# Swapping side chains in an antibody against a bacterial cupin

The target is a bacterial cupin domain-containing protein: MMVRVEFDAGAVGAVHAHPHTQVTYVESGEFDVIIDGVETRLGPGDSFFVAPNLDHGAVCRKAGVLIDVFSPVREDFLDQDAEELY

The starting antibody Fv, numbered sequentially along each chain, is: VH: QVQLPESGPRLVKPSETLSLTCSVSGESISSRKYLWTWIRQHPGKGLEWIGNIDYSGSTDYSPSLKTRLTISIDTSKNQFYLRLNSATAADTAVYYCARAPGKDPDDWESGSPKTVWGQGTTVTVSS VL: DIVMTQSPLSLPVTPGEPASISCRSSQSLVDPLGLNVLDWYLQKPGQSPQLLIYLAKYQASGVPDRFSGSGSGTYFTLKISRVEAEDVGVYYCMQSYSEPWTFGQGTKVEIK

Co-folded model of the target and the binder:
Amino acid sequence: MMVRVEFDAGAVGAVHAHPHTQVTYVESGEFDVIIDGVETRLGPGDSFFVAPNLDHGAVCRKAGVLIDVFSPVREDFLDQDAEELY
Amino acid sequence: QVQLPESGPRLVKPSETLSLTCSVSGESISSRKYLWTWIRQHPGKGLEWIGNIDYSGSTDYSPSLKTRLTISIDTSKNQFYLRLNSATAADTAVYYCARAPGKDPDDWESGSPKTVWGQGTTVTVSS
Amino acid sequence: DIVMTQSPLSLPVTPGEPASISCRSSQSLVDPLGLNVLDWYLQKPGQSPQLLIYLAKYQASGVPDRFSGSGSGTYFTLKISRVEAEDVGVYYCMQSYSEPWTFGQGTKVEIK
Repeated sequence: MMVRVEFDAGAVGAVHAHPHTQVTYVESGEFDVIIDGVETRLGPGDSFFVAPNLDHGAVCRKAGVLIDVFSPVREDFLDQDAEELY
Repeated sequence: QVQLPESGPRLVKPSETLSLTCSVSGESISSRKYLWTWIRQHPGKGLEWIGNIDYSGSTDYSPSLKTRLTISIDTSKNQFYLRLNSATAADTAVYYCARAPGKDPDDWESGSPKTVWGQGTTVTVSS
Repeated sequence: DIVMTQSPLSLPVTPGEPASISCRSSQSLVDPLGLNVLDWYLQKPGQSPQLLIYLAKYQASGVPDRFSGSGSGTYFTLKISRVEAEDVGVYYCMQSYSEPWTFGQGTKVEIK
């Protein structure tokens, strides 16, 4: 499942853990990504990986876009307003 | 650009109801991403949070004001309101409306920006 | 209620010199991410408050690099590396970790 998410500066991606594997690509903007308590600053062209069940989140520093890829599908996202790429 | 002009009577008599309107432009008040907030500043004093309302009409009130306070929302007019009953001289303040980040930690937030403040309106409670 | 205590309450400054303001909360402001839910505002004379720093350490858009925030848990600091004349006003810390949201008393920064 691939999801395109737009962030305003200051927006916080909620921290939680999920059984889904996640790979995220930074299309634009600047983000502080927190994975299992470790913070990393990422910009356009960067990506990150979240293993199953690791706590993770992000703080948007400069308005931008993340492209999130999940395996298996995030069924809880099927009712959200998030933009999807297909 | 999001703008939040406050409007309403600038003079309120003691025991009467203080009523203000925040007119939101540049964004829909129906957004799940935000809390719609009232804050006041007393003359020569600091800032005091009054309360919040979300898109669904769910409210949070300052405990010190709760018994006199009603915050309401009208999504069709893109407005939210402050009503403070039984006004006293202690309610004299500059009143701000604001757009604050929402409280939904279970959803992936995609646009929870910094708090945006209105310009403020002065309300005086005096006979 | 979380009590926010600022120090100093009045801070005369000389342009070009550093300045520092502290804020202490009566309870920890750390969320599940490990982020501190504390903001800093500047209210310039005759204006509404403007966000400087959010989540204790992040600069708001358009805020000069001379403003920085630090701290964790219950103790937080706003620093101005080189004060400019336009930096005068009242500085507030604010927590939105729990309701009611509460502000520090304010620190009035003025040119000496």

Every structure and outcome here is computed rather than measured, with each effect drawn from a comparison of predicted interfaces.

## 1. VH Tyr34Phe/Ser110Asp

True or false: VH Tyr34Phe/Ser110Asp is predicted to outperform the starting design in binding? False, it is predicted to underperform, so the starting design remains the current lead.

VH Tyr34 has no steady contact, while VH Ser110, in CDR-H3, rests against target Val5 and Glu6. The mutant cannot be placed reliably. An aspartate beside that glutamate may be repelled, though neither swap is tested alone.

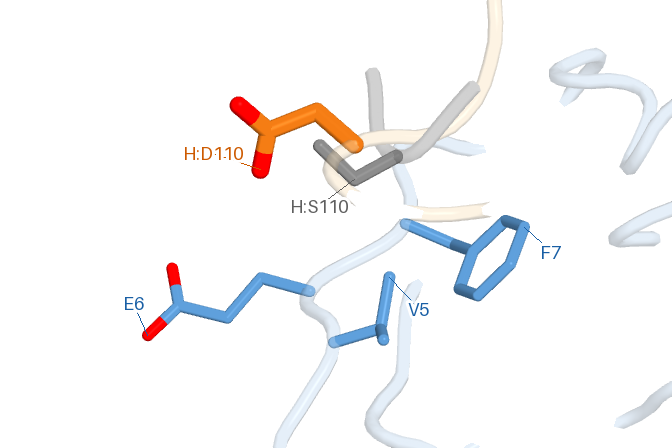
VH Ser110Asp, with the old side chain gray, the new one orange, and target Val5, Glu6 and Phe7 blue. Dashes in these pictures mark polar contacts in a single prediction; only those that persist from model to model count as bonds in the text.

## 2. VL Leu33Ile/Leu35Lys

Is VL Leu33Ile/Leu35Lys harmful or helpful to predicted binding? Very harmful, apparently.

These CDR-L1 leucines cover hydrophobic strand residues: VL Leu33 meets target Val15 and Ile34, and VL Leu35 meets target Val59. No convincing pose survives. Lysine may bury a charge there, and isoleucine, branching nearer the backbone, may fit less well.

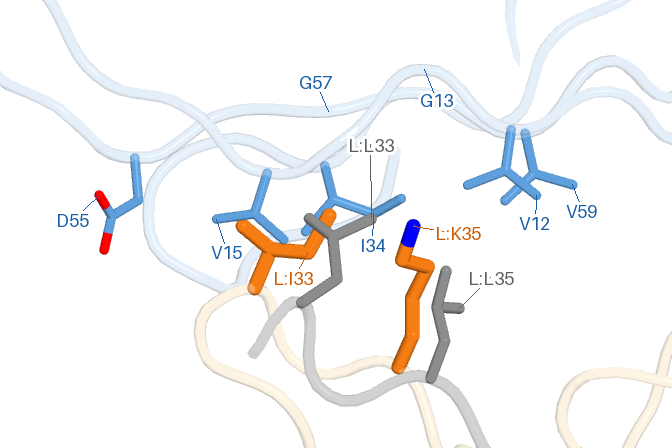
VL Leu33Ile/Leu35Lys beside target Val15, Ile34 and Val59.

## 3. VH Glu109Ser/VL Leu33Gln

Which bin does the prediction give VH Glu109Ser/VL Leu33Gln: stronger binder, weaker binder, or no change? Weaker binder.

VH Glu109 only grazes target Phe7, whereas VL Leu33 lies against target Val15 and Ile34. A polar amide on that greasy patch is a plausible cost, but the mutant's contacts are too uncertain to confirm it.

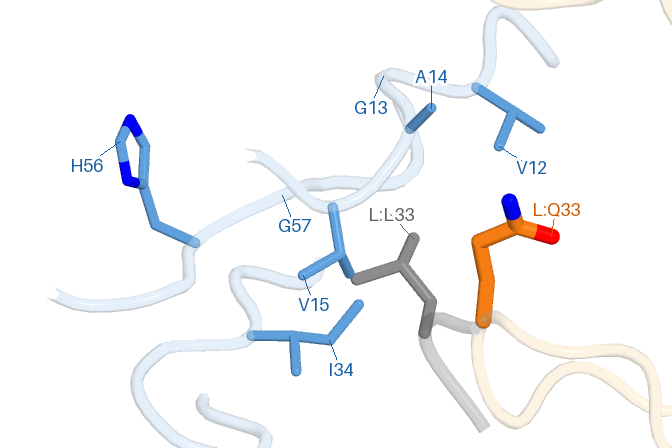
VL Leu33Gln near target Val15, Ile34 and His56.

## 4. VH Ser112Asn/VL Leu55Val

Would you label VH Ser112Asn/VL Leu55Val a gain, a loss, or neutral for modelled binding? A loss.

VH Ser112 shares a backbone hydrogen bond with target Ala11, and VL Leu55, in CDR-L2, touches target Val59. The mutant's placement is unclear. Asparagine could crowd the backbone pairing, and valine could fall short of its partner.

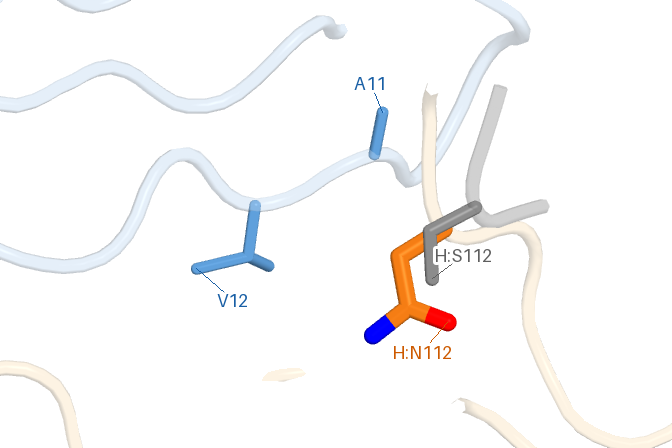
VH Ser112Asn beside target Ala11 and Val12.

## 5. VL Leu35Asp/Tyr58Gln

Is predicted binding diminished in VL Leu35Asp/Tyr58Gln? Yes, greatly diminished.

VL Tyr58, in CDR-L2, hydrogen-bonds to target Asp32 and lies against it, Val59 and Arg61. VL Leu35 covers the same valine. The mutant finds no dependable pose, perhaps because two polar side chains make poor cover for a hydrophobic spot.

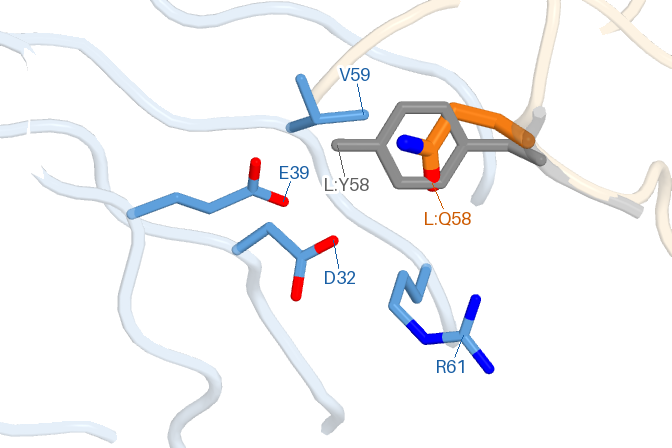
VL Tyr58Gln laid onto the earlier pose, near target Asp32, Val59 and Arg61.

## 6. VH Ser112Ala/VL Tyr58Phe

Relative to the current lead, would VH Ser112Ala/VL Tyr58Phe be expected to raise or lower binding? Lower it, most likely.

Each swap removes a hydroxyl, and the pose becomes uncertain. Phenylalanine cannot hydrogen-bond to target Asp32, while alanine could in principle keep the backbone bond to target Ala11. That casts suspicion on the VL swap without isolating it.

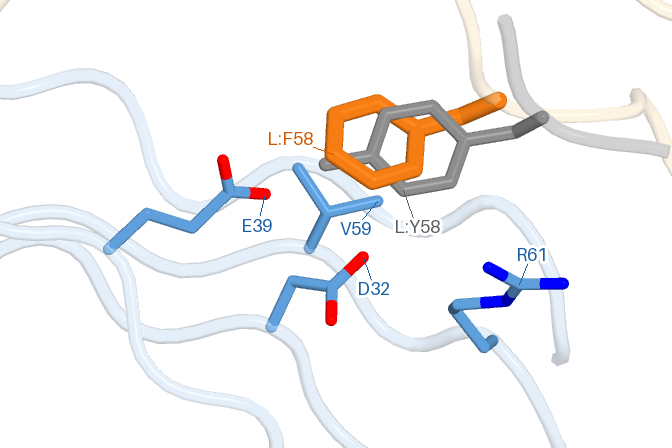
VL Tyr58Phe among target Asp32, Glu39, Val59 and Arg61.

## 7. VH Gly111Ser/VL Leu55Arg

True or false: VH Gly111Ser/VL Leu55Arg beats the current lead in computed binding? False, it falls behind.

VH Gly111 brushes target Glu6, Asp8 and Ala11, and VL Leu55 sits on target Val59. No trustworthy pose emerges. Serine may restrict a bend that glycine allows, and arginine brings bulk and charge to a nonpolar contact.

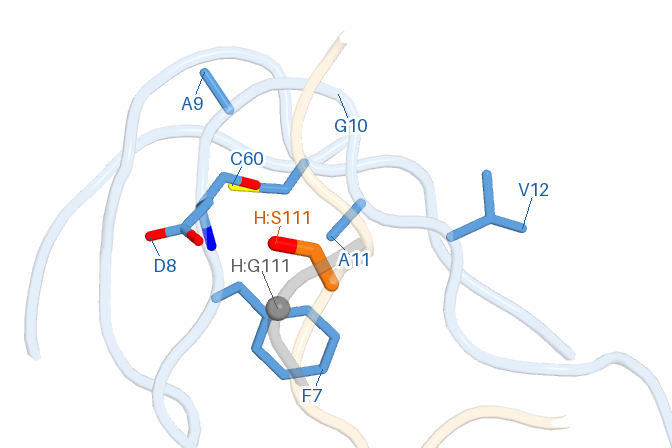
VH Gly111Ser laid onto the earlier pose, near target Asp8 and Ala11.

## 8. VH Asp104Gly/VL Lys57Arg

Does VH Asp104Gly/VL Lys57Arg harm or help predicted binding? It helps, apparently, and both swaps are carried forward.

VH residue 104 has no steady contact before or after. VL Arg57 keeps the lysine's salt bridge to target Glu39, and VL Leu33 gains contact with target His56. Arginine's broad charged group may suit this acidic spot, or glycine may relax CDR-H3; the contacts do not decide.

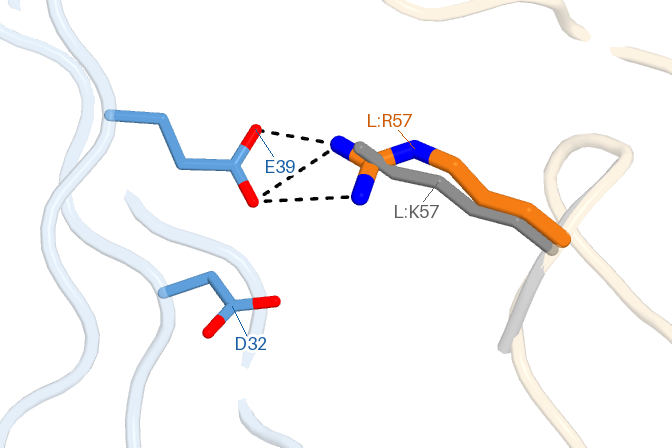
VL Lys57Arg beside target Asp32 and Glu39.

## 9. VH Glu109Phe/VL Pro32Trp

Where would you sort VH Glu109Phe/VL Pro32Trp: stronger binder, weaker binder, or no change? A stronger binder, by prediction, and it becomes the current lead.

VL Pro32 makes no lasting contact, but tryptophan spreads over target Ala14, Val15, His16 and Asp55. VH residue 109 trades a backbone hydrogen bond with target Val12 for light contact with Val12 and Gly13. Elsewhere, VH Lys33 gains a salt bridge to target Asp8 and VH Asp106 meets target His16, although VH Asp107 nears the like-charged target Asp76. The tryptophan's added surface is one plausible contributor.

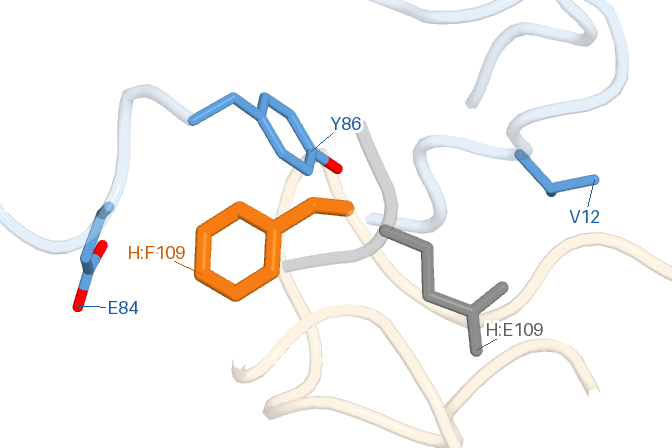
VH Glu109Phe with target Val12, Glu84 and Tyr86.

## 10. VH Phe109Tyr/Lys114Glu

Is VH Phe109Tyr/Lys114Glu a gain, a loss, or neutral for computed binding? A loss, so neither swap is kept.

VH Tyr109 skims target Val5, Phe7 and Tyr86 as well as Val12 and Gly13, settling on none. VH residue 114 loses its faint touch on target Ala9, and VH Asp106 stops packing against target His16. The added hydroxyl may sit poorly among nonpolar neighbours, but the two effects cannot be separated.

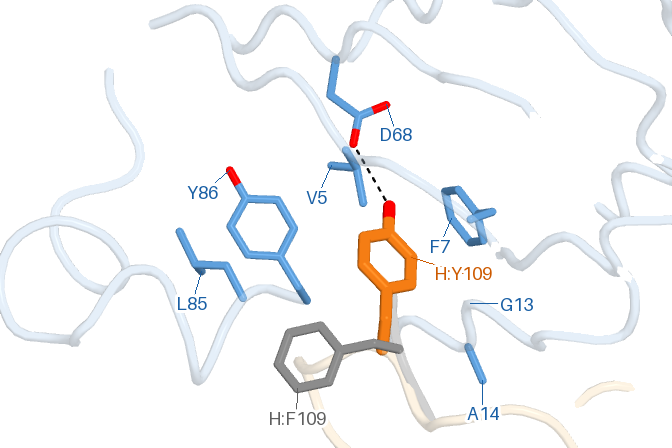
VH Phe109Tyr near target Val5, Phe7, Gly13 and Tyr86.

## 11. VH Ser112Thr/VL Tyr58Phe

Is modelled binding diminished in VH Ser112Thr/VL Tyr58Phe? Yes, sharply.

In the current lead, VH Ser112 lightly touches target Gly10, Ala11 and Val12, where threonine's methyl might disturb the loop. VL Phe58 again lacks the hydroxyl that bonds to target Asp32. With no reliable pose for the mutant, both reasons remain inferences.

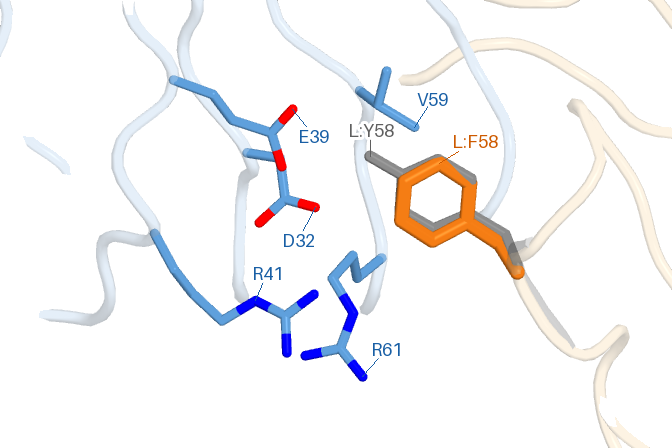
VL Tyr58Phe laid onto the earlier pose, beside target Asp32, Val59 and Arg61.

## 12. VH Trp108Phe/Phe109Trp

Would VH Trp108Phe/Phe109Trp be expected to raise or lower binding? Neither; it would likely leave binding about unchanged, and the current lead stays.

VH Trp108 nestles against target Phe7, Gly13, Val15 and Leu66 and hydrogen-bonds to target Asp68. Phenylalanine there meets only target Leu85. However, VH Trp109 now covers target Phe7, Val12, Gly13, Ala58, Leu66 and Tyr86, and VH Arg32 reaches target Glu84. A tryptophan seems able to serve much the same patch from either position.

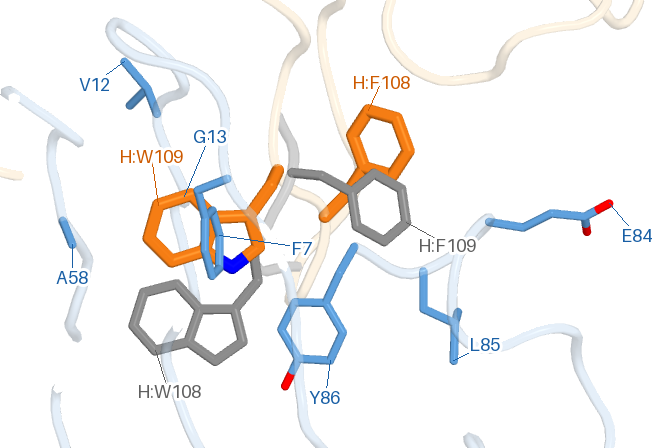
VH Trp108Phe/Phe109Trp with target Phe7, Ala58, Leu85 and Tyr86.

## 13. VH Ser110Ala/Pro113Tyr

True or false: VH Ser110Ala/Pro113Tyr is predicted to bind better than the current lead? True, and both swaps are kept.

VH residue 110 grazes target Val12 either way. VH Pro113 only brushes target Gly10, whereas tyrosine forms a backbone hydrogen bond with it and leans on Gly10 and Val12. VH Gly111 gains a backbone bond to target Val12 and VH Lys114 a salt bridge to target Asp8, while VL Leu55 leaves target Val59. Proline lacks a backbone NH, so replacing it may help the loop pair with this strand.

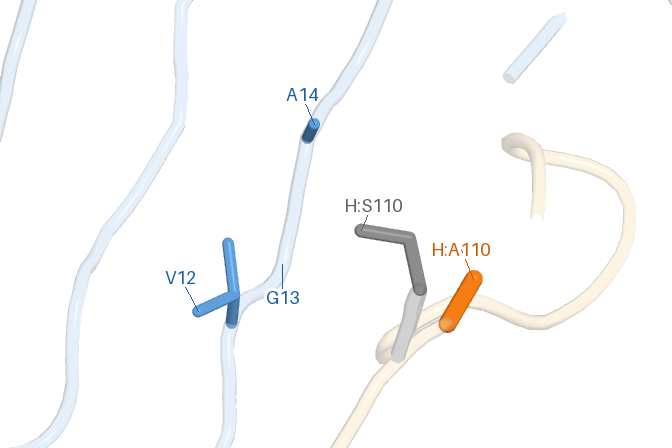
VH Ser110Ala beside target Val12, Gly13 and Ala14.

## 14. VH Lys114Glu

Is VH Lys114Glu alone harmful or helpful to predicted binding? Helpful, apparently, and it joins the current lead.

The salt bridge to target Asp8 goes, and glutamate rests on target Ala9. VH Asp107 gains a backbone bond with target Ala14, and VH Ser112 bonds to the backbone of target Ala9 and contacts Gly10, while VH Gly111 loses its bond to target Val12. The loop seems to reseat, repaying the lost charge pair. The same swap is part of the losing mutant 10, so its partner there or the surrounding sequence probably matters.

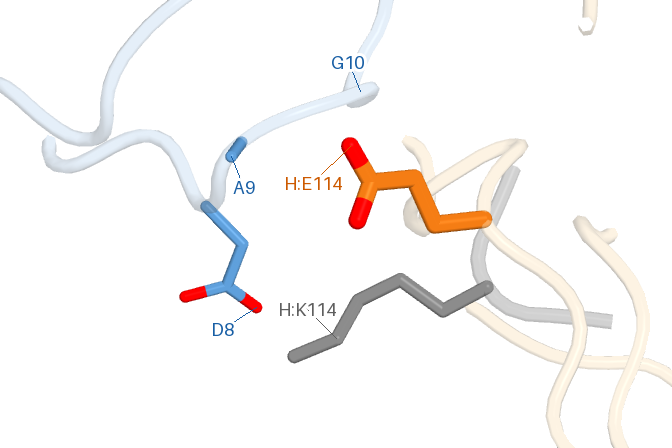
VH Lys114Glu beside target Asp8, Ala9 and Gly10.

## 15. VL Tyr54Phe/Tyr58Ala

Which bin suits VL Tyr54Phe/Tyr58Ala: stronger binder, weaker binder, or no change? A much weaker binder, as modelled.

VL Tyr54, a framework residue, touches target Gly10 and loses just its hydroxyl. VL Tyr58 loses both the hydroxyl that bonds to target Asp32 and the ring that covers target Val59 and Arg61. That looks the greater sacrifice, though the mutant's position is unresolved.

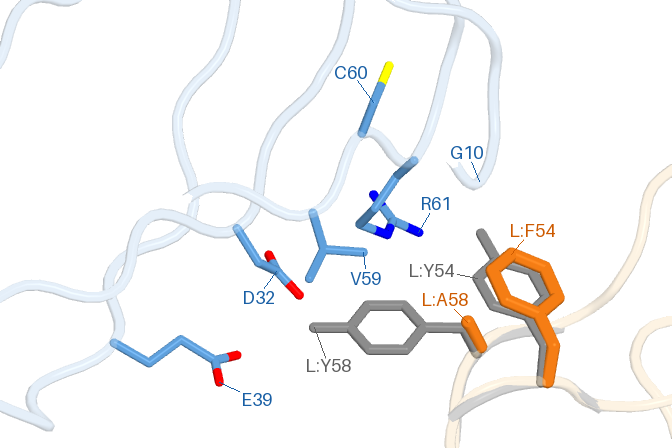
VL Tyr54Phe/Tyr58Ala laid onto the earlier pose, with target Gly10, Asp32, Val59 and Arg61.

## 16. VL Leu33His/Tyr58Leu

Gain, loss, or neutral: what does VL Leu33His/Tyr58Leu mean for predicted binding? A large loss.

VL Leu33 touches target Ala14, Ile34, His56 and Gly57; histidine keeps only Ala14. VL Leu58 holds target Val59 but drops Asp32 and Arg61. The pose shifts: VH Asp106 releases target His16, VL Trp32 leaves target Ala14, and VH Glu27 nears the like-charged target Asp8. New contacts from VH Asp107 to target His16 and VH Ala110 to target Phe7 evidently do not compensate.

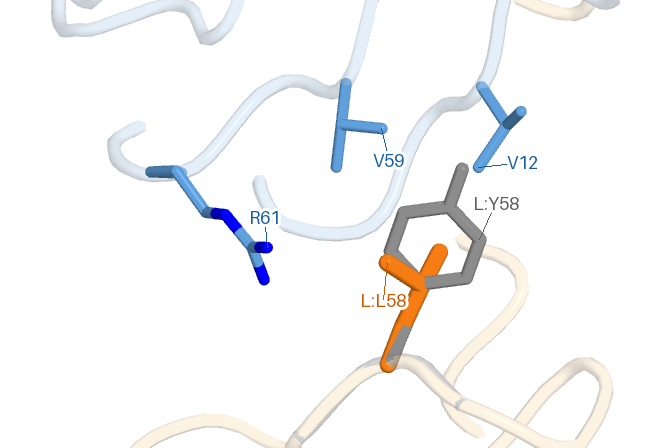
VL Tyr58Leu, with the old binder laid onto the new pose, near target Val12, Val59 and Arg61.

## 17. VH Asp107Asn/VL Leu35Pro

Is computed binding diminished in VH Asp107Asn/VL Leu35Pro? Yes, severely.

VH Asp107 bonds to target Ala14 through its backbone, which asparagine could also do. VL Leu35 covers target Val12, Ile34 and Val59, and proline may both shrink that cover and distort CDR-L1. No credible pose is available to check this.

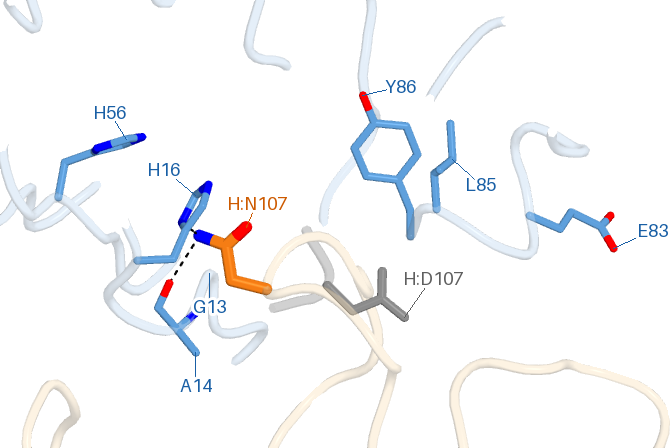
VH Asp107Asn near target Gly13, Ala14 and His16.

## 18. VH Ser112Gly/VL Tyr58Trp

Relative to the current lead, would VH Ser112Gly/VL Tyr58Trp be expected to raise or lower binding? Lower it a great deal, most likely.

Glycine may loosen the loop where VH Ser112 holds target Ala9 and Gly10. Tryptophan is aromatic, but may be too bulky to reproduce the fit of VL Tyr58 among target Asp32, Val59 and Arg61. The mutant has no well-defined pose.

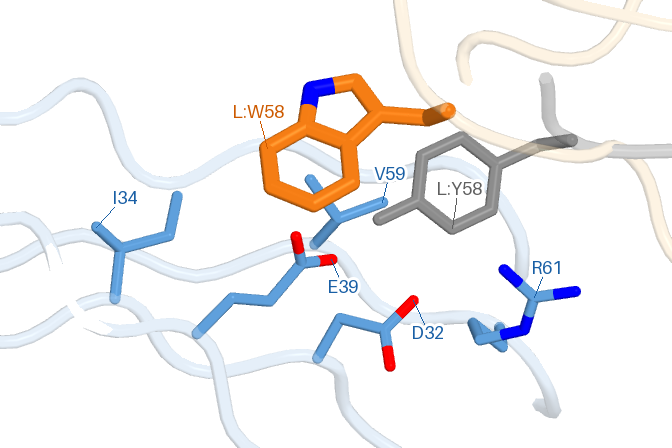
VL Tyr58Trp among target Asp32, Ile34, Val59 and Arg61.

## What this target wants

The best design overall is mutant 14, which carries VH Asp104Gly/Glu109Phe/Ser110Ala/Pro113Tyr/Lys114Glu and VL Pro32Trp/Lys57Arg. Its predicted interface is far better than the starting one, though modelled with only moderate confidence.

Its sequence is: VH: QVQLPESGPRLVKPSETLSLTCSVSGESISSRKYLWTWIRQHPGKGLEWIGNIDYSGSTDYSPSLKTRLTISIDTSKNQFYLRLNSATAADTAVYYCARAPGKGPDDWFAGSYETVWGQGTTVTVSS VL: DIVMTQSPLSLPVTPGEPASISCRSSQSLVDWLGLNVLDWYLQKPGQSPQLLIYLARYQASGVPDRFSGSGSGTYFTLKISRVEAEDVGVYYCMQSYSEPWTFGQGTKVEIK

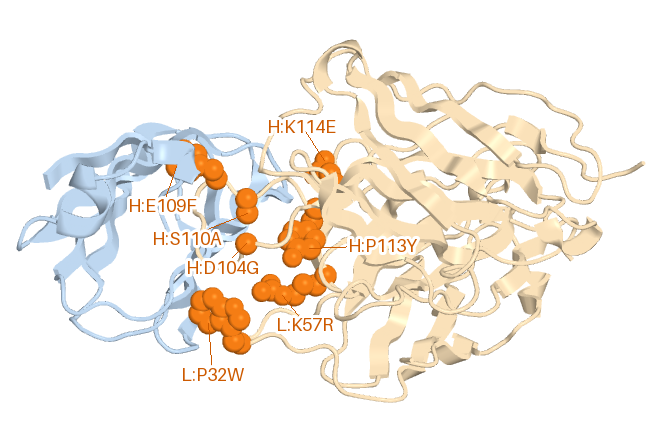
The whole final complex, with the target pale blue, the binder pale orange and the changed side chains as orange spheres.

The predictions favor large aromatics on the target's hydrophobic surfaces: VH Trp108 against target Phe7 and Leu66, with a hydrogen bond to Asp68; VH Phe109 against target Val5 and Ala82; and VL Trp32 across target Ala14 to His16. They also favor a CDR-H3 that hydrogen-bonds to the target's backbone through VH Asp107, Ser112 and Tyr113, with glutamate preferred over lysine at VH 114 in that setting.

On VL, they favor Leu33 and Leu35 around target Ile34, and Tyr58 with its ring on target Val59 and its hydrogen bond to target Asp32. Basic side chains complete the interface, pairing VL Arg57 with target Asp32 and Glu39, VH Lys33 with target Asp8, and VH Arg32 with target Glu84.

They disfavor polar, charged or reshaped replacements for the two CDR-L1 leucines, and every tested replacement for VL Tyr58 or VH Ser112, however conservative. Those swaps all come in pairs, so the case for avoiding them rests on a repeated pattern rather than on isolated tests.